# A nanobody against a DUF2470 protein

A lone tyrosine sits among histidines, aspartates, arginines and a few nonpolar side chains at a largely helical site on the target, a DUF2470 domain-containing protein from Actinomycetota.

The target sequence is: MSTPFTPEVVNAIKRHMNDDHSDDALLICKGLGGQPEATGATTTGVDAEAIEFAAVVGGRDVAVRVPWSTTLTERAQVRREVVRLYQEACAALGVPARGEH

The binder, a nanobody, starts as: EVQLVESGGGVVQPGGSLRLSCAASGFTLSYYAMYWYRQAAGIERELIASISRSGRADYVDSVKGRFTISRDNSENTMYLQMNSLRAEDTGLYYCARAKGLFQDLDDDPSDDDYYWGQGTLVTVSS

The predicted pose of the binder on its target:
Amino acid sequence: MSTPFTPEVVNAIKRHMNDDHSDDALLICKGLGGQPEATGATTTGVDAEAIEFAAVVGGRDVAVRVPWSTTLTERAQVRREVVRLYQEACAALGVPARGEH
Amino acid sequence: EVQLVESGGGVVQPGGSLRLSCAASGFTLSYYAMYWYRQAAGIERELIASISRSGRADYVDSVKGRFTISRDNSENTMYLQMNSLRAEDTGLYYCARAKGLFQDLDDDPSDDDYYWGQGTLVTVSS
């Protein structure tokens, strides 16, 4: 089976994450990525095993890789897994998840 | 409740200009990506422009260079400036916002995944 993560798909996911969800990516880096002092986040990669970020910590970029709950075989799984990571990060940080709006 | 109200449509000659407005209520517009769709008679709605939460605009090729999406966060309103209008631009224009978290990551959204306005009619005729 061909991977659903062609360069075109990866770039589209990164674009959406960075254009519209950089504050959500920051929460993921802080809550699940081990960077509680991060002040910004850029999505830098997506593959079948994980999503990757550059977190801004003390004015420097720190690489963060957060694994999916399973190996992904379909693009549709990315949205579901990102929702899960966001919600888990919010819970870990004790902040209310943005959501039903 | 989430509401979107389009306005600014009308009848215009080819080569003319119109500015559409989308007034949002029940949510803060700057927290969401926003979209313009259009629907010609007898066909499905088509995406024509989007604006990200950061303000990055994207357009389909058929309107690129002629249409400009923008927003005024203090007025909670999105706009579509349409220049160099053509007969094929005739249609009902809708603004939209996704309902779900991270919906923009989904490559096969349905109409039920969005909040829609009522539409505003643009007619381009000689």

Every structure and binding outcome here is a computed prediction, and none comes from an experiment. Numbering runs sequentially along each chain and follows no antibody scheme. Mutations are always in the binder, and each design is built on the running best and compared with it.

## CDR2 and CDR3 against the helices

Binder Arg97 hydrogen-bonds to the backbone of target His101, Leu101 rests against target Val83 and Tyr86, and Asp104 meets target His16 and His21. What happens with Arg97 to Thr, Leu101 to Trp and Asp104 to Arg together? Predicted binding is greatly reduced. The nanobody can no longer be placed reliably, so there are no new contacts to show which mutation is responsible.

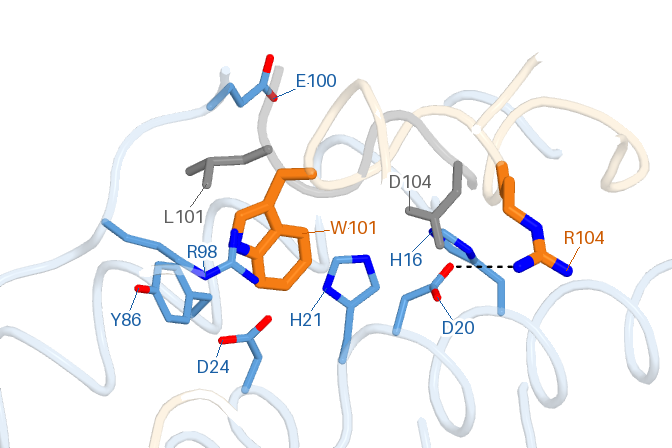
Leu101 to Trp and Asp104 to Arg near target His16, His21 and Tyr86, with old side chains gray, new ones orange and target residues blue. Here and below, any dashes link polar atoms that lie close in one sampled model; the text goes by what most predictions agree on, which may be fewer bonds.

In CDR2, Arg53 forms salt bridges with target Asp23 and Asp24 and hydrogen-bonds to the backbone of target Asp20. How does Arg53 to Asn fare? It is strongly disfavored by the calculation, and the binding pose becomes uncertain. A short, neutral amide probably cannot stand in for arginine's reach and hydrogen bonding in this acidic patch.

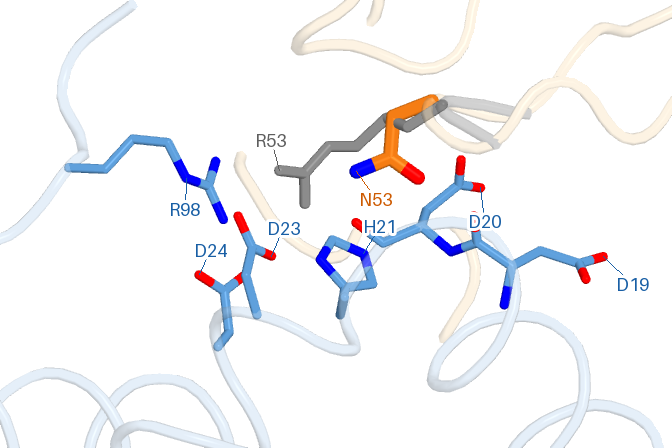
Arg53 to Asn, laid onto the earlier pose, near target Asp20, Asp23 and Asp24.

Binder Ser30 has no lasting target contact, Gly100 grazes target Arg79, and Leu101 lies against target Val83, Tyr86, Arg98 and Gly99. What follows from Ser30 to Gly, Gly100 to Asp and Leu101 to Arg? Predicted affinity rises, and this design replaces the starting one as the running best.

Asp100 now pairs with target Arg79. Arg101 hydrogen-bonds to target Tyr86 and forms a salt bridge with target Asp24, which binder Arg53 gives up, while Gly30 still has no steady partner. Better charge matching is a plausible reason, though no single mutation can take the credit.

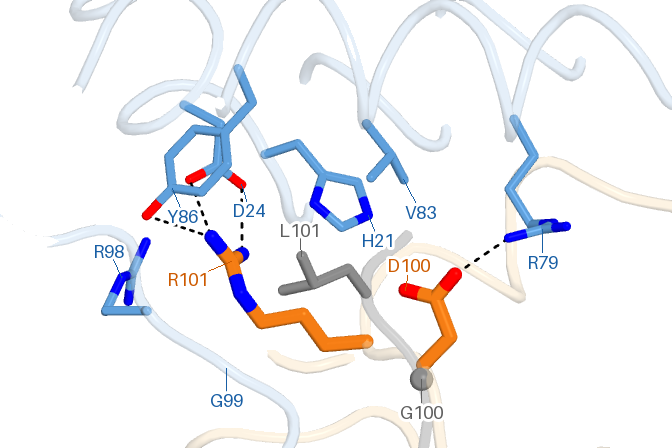
Leu101 to Arg and Gly100 to Asp near target Asp24, Arg79, Tyr86 and Arg98.

Binder Phe102 nestles among target His21, Asp24, Val82, Val83 and Tyr86, while Arg53 holds target Asp20 and Asp23, and Asp104 meets target His16 and His21. What do Arg53 to Asn, Phe102 to Tyr and Asp104 to Tyr do? The combination is predicted to be very harmful and yields no dependable pose. Asn53 was damaging alone and may be explanation enough, so the tyrosines cannot be judged separately.

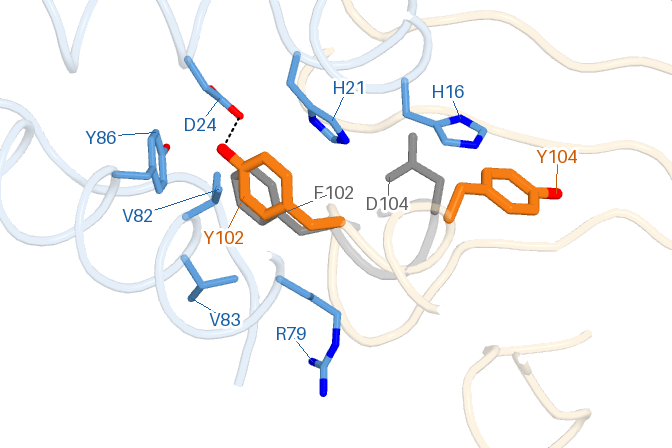
Phe102 to Tyr and Asp104 to Tyr near target His16, His21, Val82 and Tyr86.

Binder Asp104 hydrogen-bonds to target His21, but also sits near the like charge of target Asp20. What does Asp104 to Ala do on its own? Predicted binding is essentially unchanged, and the running best keeps Asp104. Ala104 still touches target His16, and the backbone of binder Arg101 gains a hydrogen bond to target His21. The lost bonding may be offset by this new bond and by relief from repulsion.

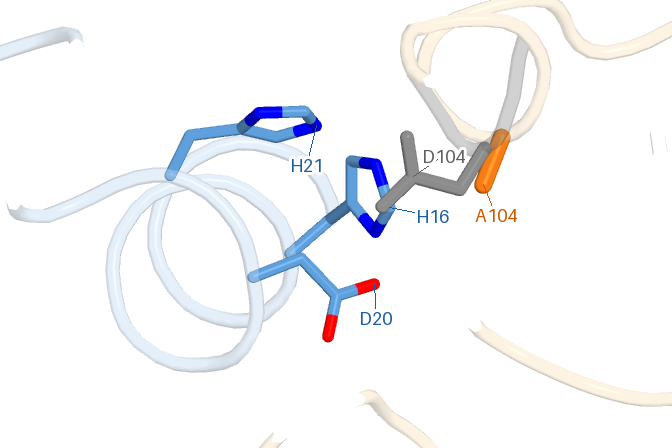
Asp104 to Ala beside target His16, Asp20 and His21.

With Arg53 in the target's acidic patch, Phe102 against target Tyr86 and its neighbors, and Tyr115 touching target His101, what comes of Arg53 to Lys, Phe102 to Leu and Tyr115 to Asn? Predicted affinity falls. Lys53 keeps the salt bridge to target Asp23 but not the bond to the backbone of target Asp20. Leu102 retains target His21 and the valines but misses Asp24 and Tyr86, and Asn115 makes no stable contact. Any of these losses could contribute.

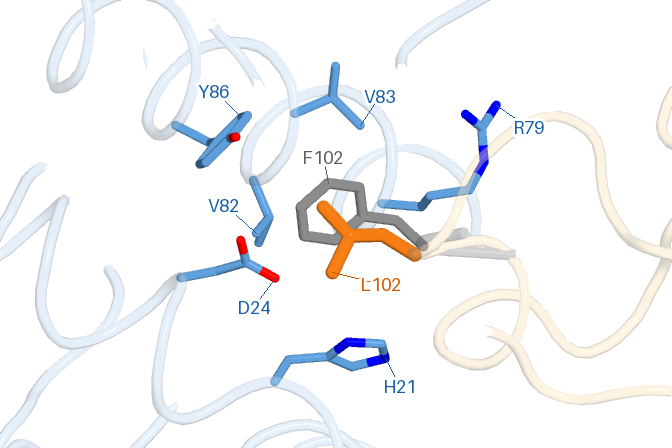
Phe102 to Leu among target His21, Val82, Val83 and Tyr86.

Binder Lys99 brushes target Glu100, Arg101 engages target Asp24 and Tyr86, and Asp104 bonds to target His21. How does a design with Lys99 to Arg, Arg101 to Pro and Asp104 to Ala compare? The calculation disfavors it. Arg99 makes only glancing contact, and Pro101 lies against target Arg98 and Gly99 without arginine's links to Asp24 and Tyr86. Because Ala104 was harmless alone, proline is the likeliest cause, although it is not tested separately.

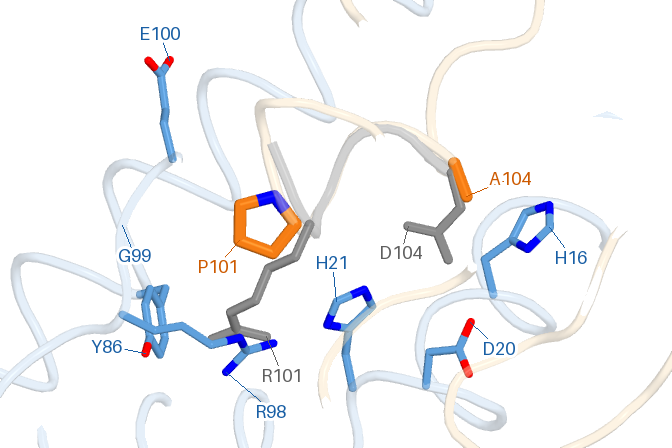
Arg101 to Pro and Asp104 to Ala near target His16, His21, Tyr86 and Arg98.

## The rim, from target Arg98 to Asp19

In CDR1, Tyr31 has no consistent contact with the target. Does Tyr31 to Asp make a difference? Predicted binding is improved, and Asp31 joins the running best. It just reaches target Arg98, while binder Phe102 gains contact with target Arg79. Attraction between opposite charges may help even at a distance, but so light a contact is weak evidence.

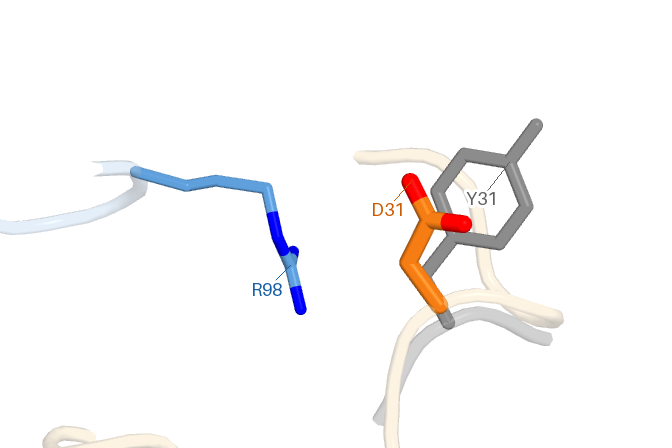
Tyr31 to Asp near target Arg98.

Binder Asp104 still lies against target His16 and His21, close to Asp20. What does Asp104 to Ala do now that Asp31 is present? It is predicted to be harmless, with no clear gain, and is not carried forward. Alanine again touches target His16, and the backbone of binder Arg101 again bonds to target His21, suggesting that the carboxylate is dispensable.

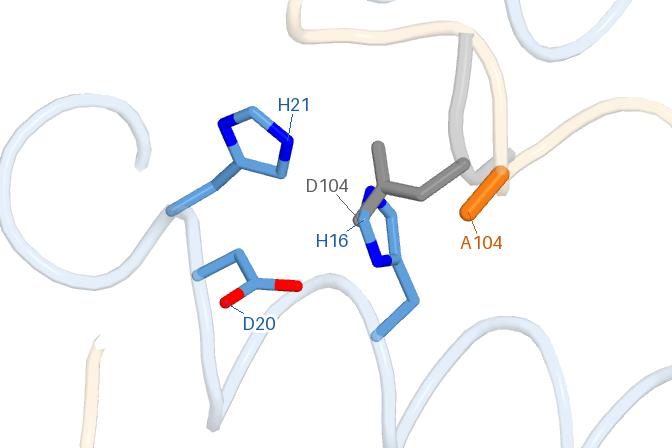
Asp104 to Ala with target His16, Asp20 and His21.

Binder Ser52 only skims target Asp19 and Asp20. What happens when Ser52 to Ala removes its hydroxyl? The mutation is favored by the calculation and enters the running best. Ala52 settles against target Asp19, binder Ser54 gains a hydrogen bond to that same aspartate, and binder Tyr32 bonds to the backbone of target His101. The smaller side chain may let CDR2 sit more snugly on the helix.

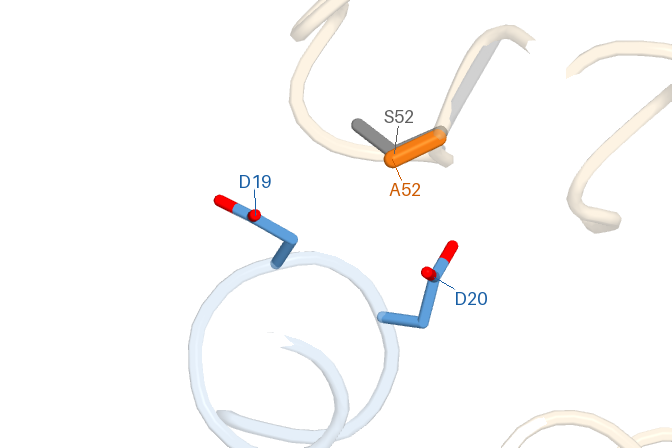
Ser52 to Ala beside target Asp19 and Asp20.

## The target's acidic patch

Binder Ser54 hydrogen-bonds to target Asp19, while Arg101 pairs with target Asp24 but lies near the like charge of target Arg98. What is the effect of Ser54 to Lys with Arg101 to Asp? Predicted affinity falls sharply.

New salt bridges do form, from Lys54 to target Asp23 and from Asp101 to target Arg98. However, these positions lose their bonds to target Asp19, Asp24 and Tyr86, and binder Ala52 loses its contact too. The new charge pairs apparently cannot make up for the network they displace.

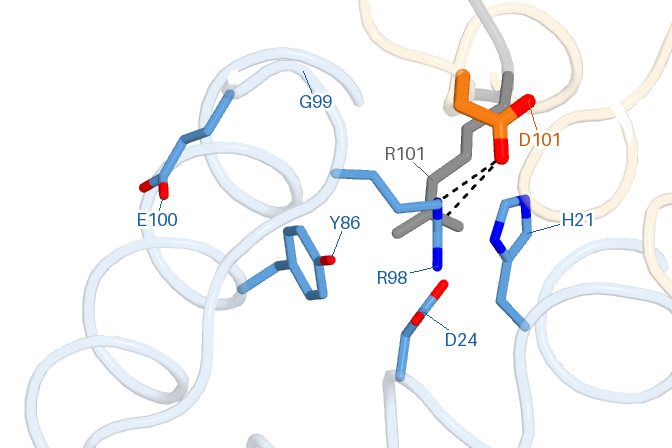
Arg101 to Asp near target Asp24, Tyr86 and Arg98.

Binder Arg53 bonds to the backbone of target Asp20 and pairs with target Asp23. How does Arg53 to Lys, which keeps the charge, fare alone? Predicted binding is greatly reduced. Lys53 makes neither interaction here, and binder Ala52 and Ser54 lose contacts with target Asp19. Both designs containing Lys53 lack the bond to the target Asp20 backbone, which suggests that arginine's broad guanidinium group supplies hydrogen-bonding geometry as well as charge.

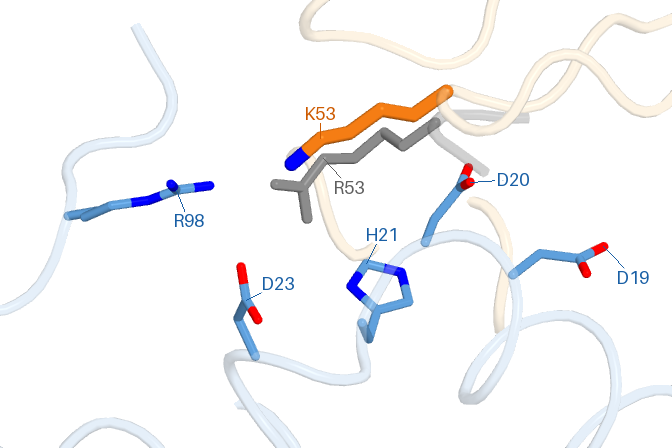
Arg53 to Lys near target Asp19, Asp20 and Asp23.

## CDR3 along the target's Arg79 helix

Binder Asp106 forms a salt bridge with target Arg79, and Asp107 leans on target Arg75. What about Asp106 to Leu with Asp107 to Tyr? The pair is predicted to be very harmful. Leu106 touches target Ala76 and Arg79, and Tyr107 touches target Arg75, but the salt bridge is gone. This basic stretch probably suits acidic partners better than neutral bulk.

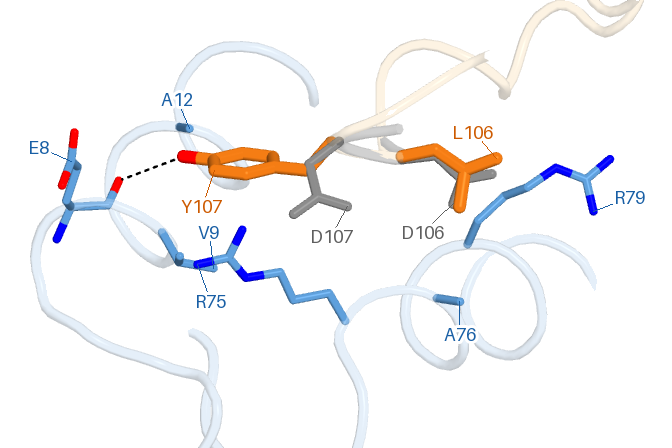
Asp106 to Leu and Asp107 to Tyr near target Arg75, Ala76 and Arg79.

Binder Leu105 fits against target Met17, Arg79 and Val82. What does Leu105 to Gln, similar in size but polar, bring? The calculation strongly disfavors it. Gln105 finds no lasting partner, and neighboring Asp104 loses its hydrogen bonds to target His16 and His21. Leucine likely acts as a hydrophobic anchor, in a spot where an amide would be costly to bury.

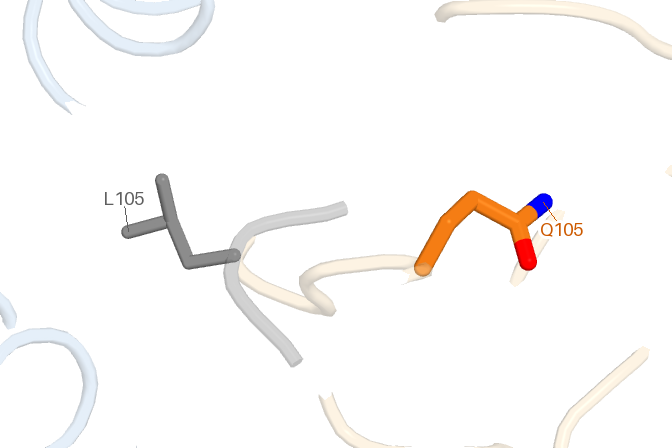
Leu105 to Gln, with the old binder laid onto the new pose.

## Beside target His16 and Asp20

Binder Ala33 scarcely reaches target Asp20, and Asp104 bonds to target His16 and His21. What results from Ala33 to Leu together with Asp104 to Ala? Predicted affinity rises, and both mutations pass into the running best.

Leu33 lightly touches target His16 and Asp20, and Ala104 stays against His16. Elsewhere, binder Leu105 gains contact with target His16, and binder Tyr32 settles against target His101. Since Ala104 alone made little difference in earlier designs, the gain plausibly comes from Leu33 or from the pairing.

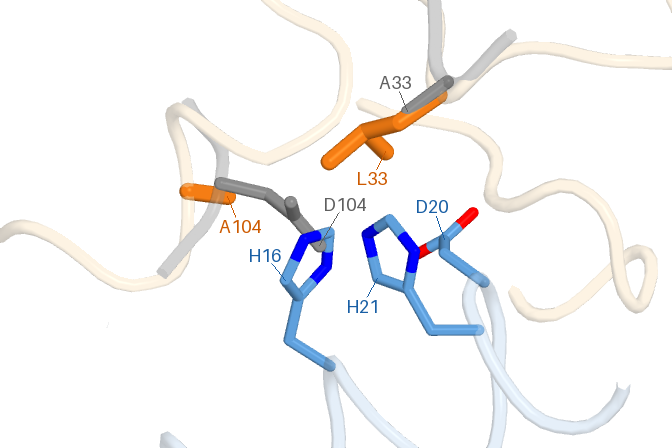
Asp104 to Ala and Ala33 to Leu near target His16, Asp20 and His21.

Given that light contact with target His16 and Asp20, what does Leu33 to Val do? Predicted binding is reduced, so Leu33 stays. Val33 rests against target Asp20 and binder Arg101 bonds to target Tyr86, while binder Tyr32 loses its packing with target His101. Leucine's longer shape may matter, but the contacts do not clearly explain the result.

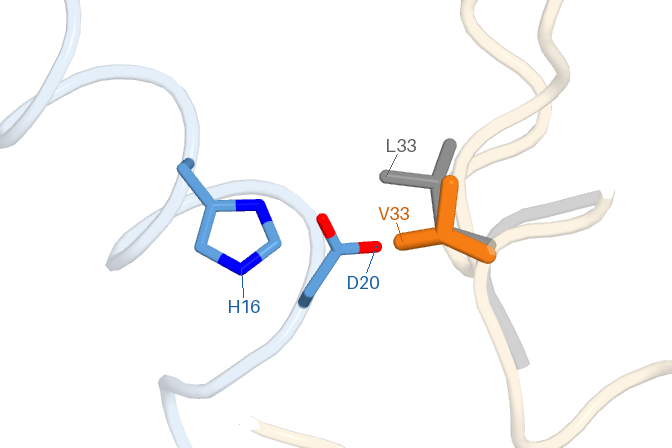
Leu33 to Val beside target His16 and Asp20.

## The whole interface

The best design overall carries Ser30 to Gly, Tyr31 to Asp, Ala33 to Leu, Ser52 to Ala, Gly100 to Asp, Leu101 to Arg and Asp104 to Ala. Its predicted binding is greatly improved over the start, and its interface is modelled with confidence.

Its sequence is: EVQLVESGGGVVQPGGSLRLSCAASGFTLGDYLMYWYRQAAGIERELIASIARSGRADYVDSVKGRFTISRDNSENTMYLQMNSLRAEDTGLYYCARAKDRFQALDDDPSDDDYYWGQGTLVTVSS

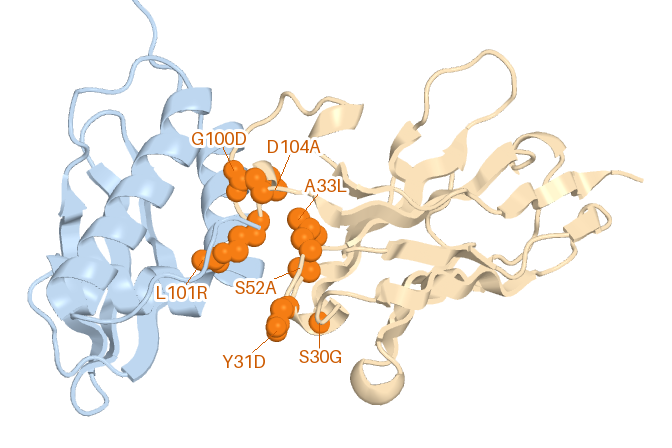
The final complex, with the target pale blue, the binder pale orange and side chains that differ from the start shown as orange spheres.

The predictions favor a binder with a hydrophobic center and matched charges on either side. At the center, Leu105 meets target Met17 and Val82, and Phe102 meets target His21, Val82, Val83 and Tyr86. On one side, Arg53 and Arg101 face target Asp20, Asp23 and Asp24. On the other, Asp100, Asp106 and Asp107 pair with target Arg79 and Arg75. Among these binder residues the evidence is most direct for Arg53 and Leu105, since the others change only in combinations.

Around the rim, the calculation prefers an acidic Asp31 near target Arg98, a small Ala52 against target Asp19, and leucine over valine at binder position 33. Binder Ser54 supplies hydrogen bonding to target Asp19, and alanine suffices at binder position 104.

The predictions argue against replacing Arg53, even with lysine, or putting a polar amide in place of Leu105. They also disfavor the combinations that remove Phe102, Arg101 or the aspartates at binder positions 106 and 107, and they warn against gaining new salt bridges at the expense of the existing network along the target's acidic helix.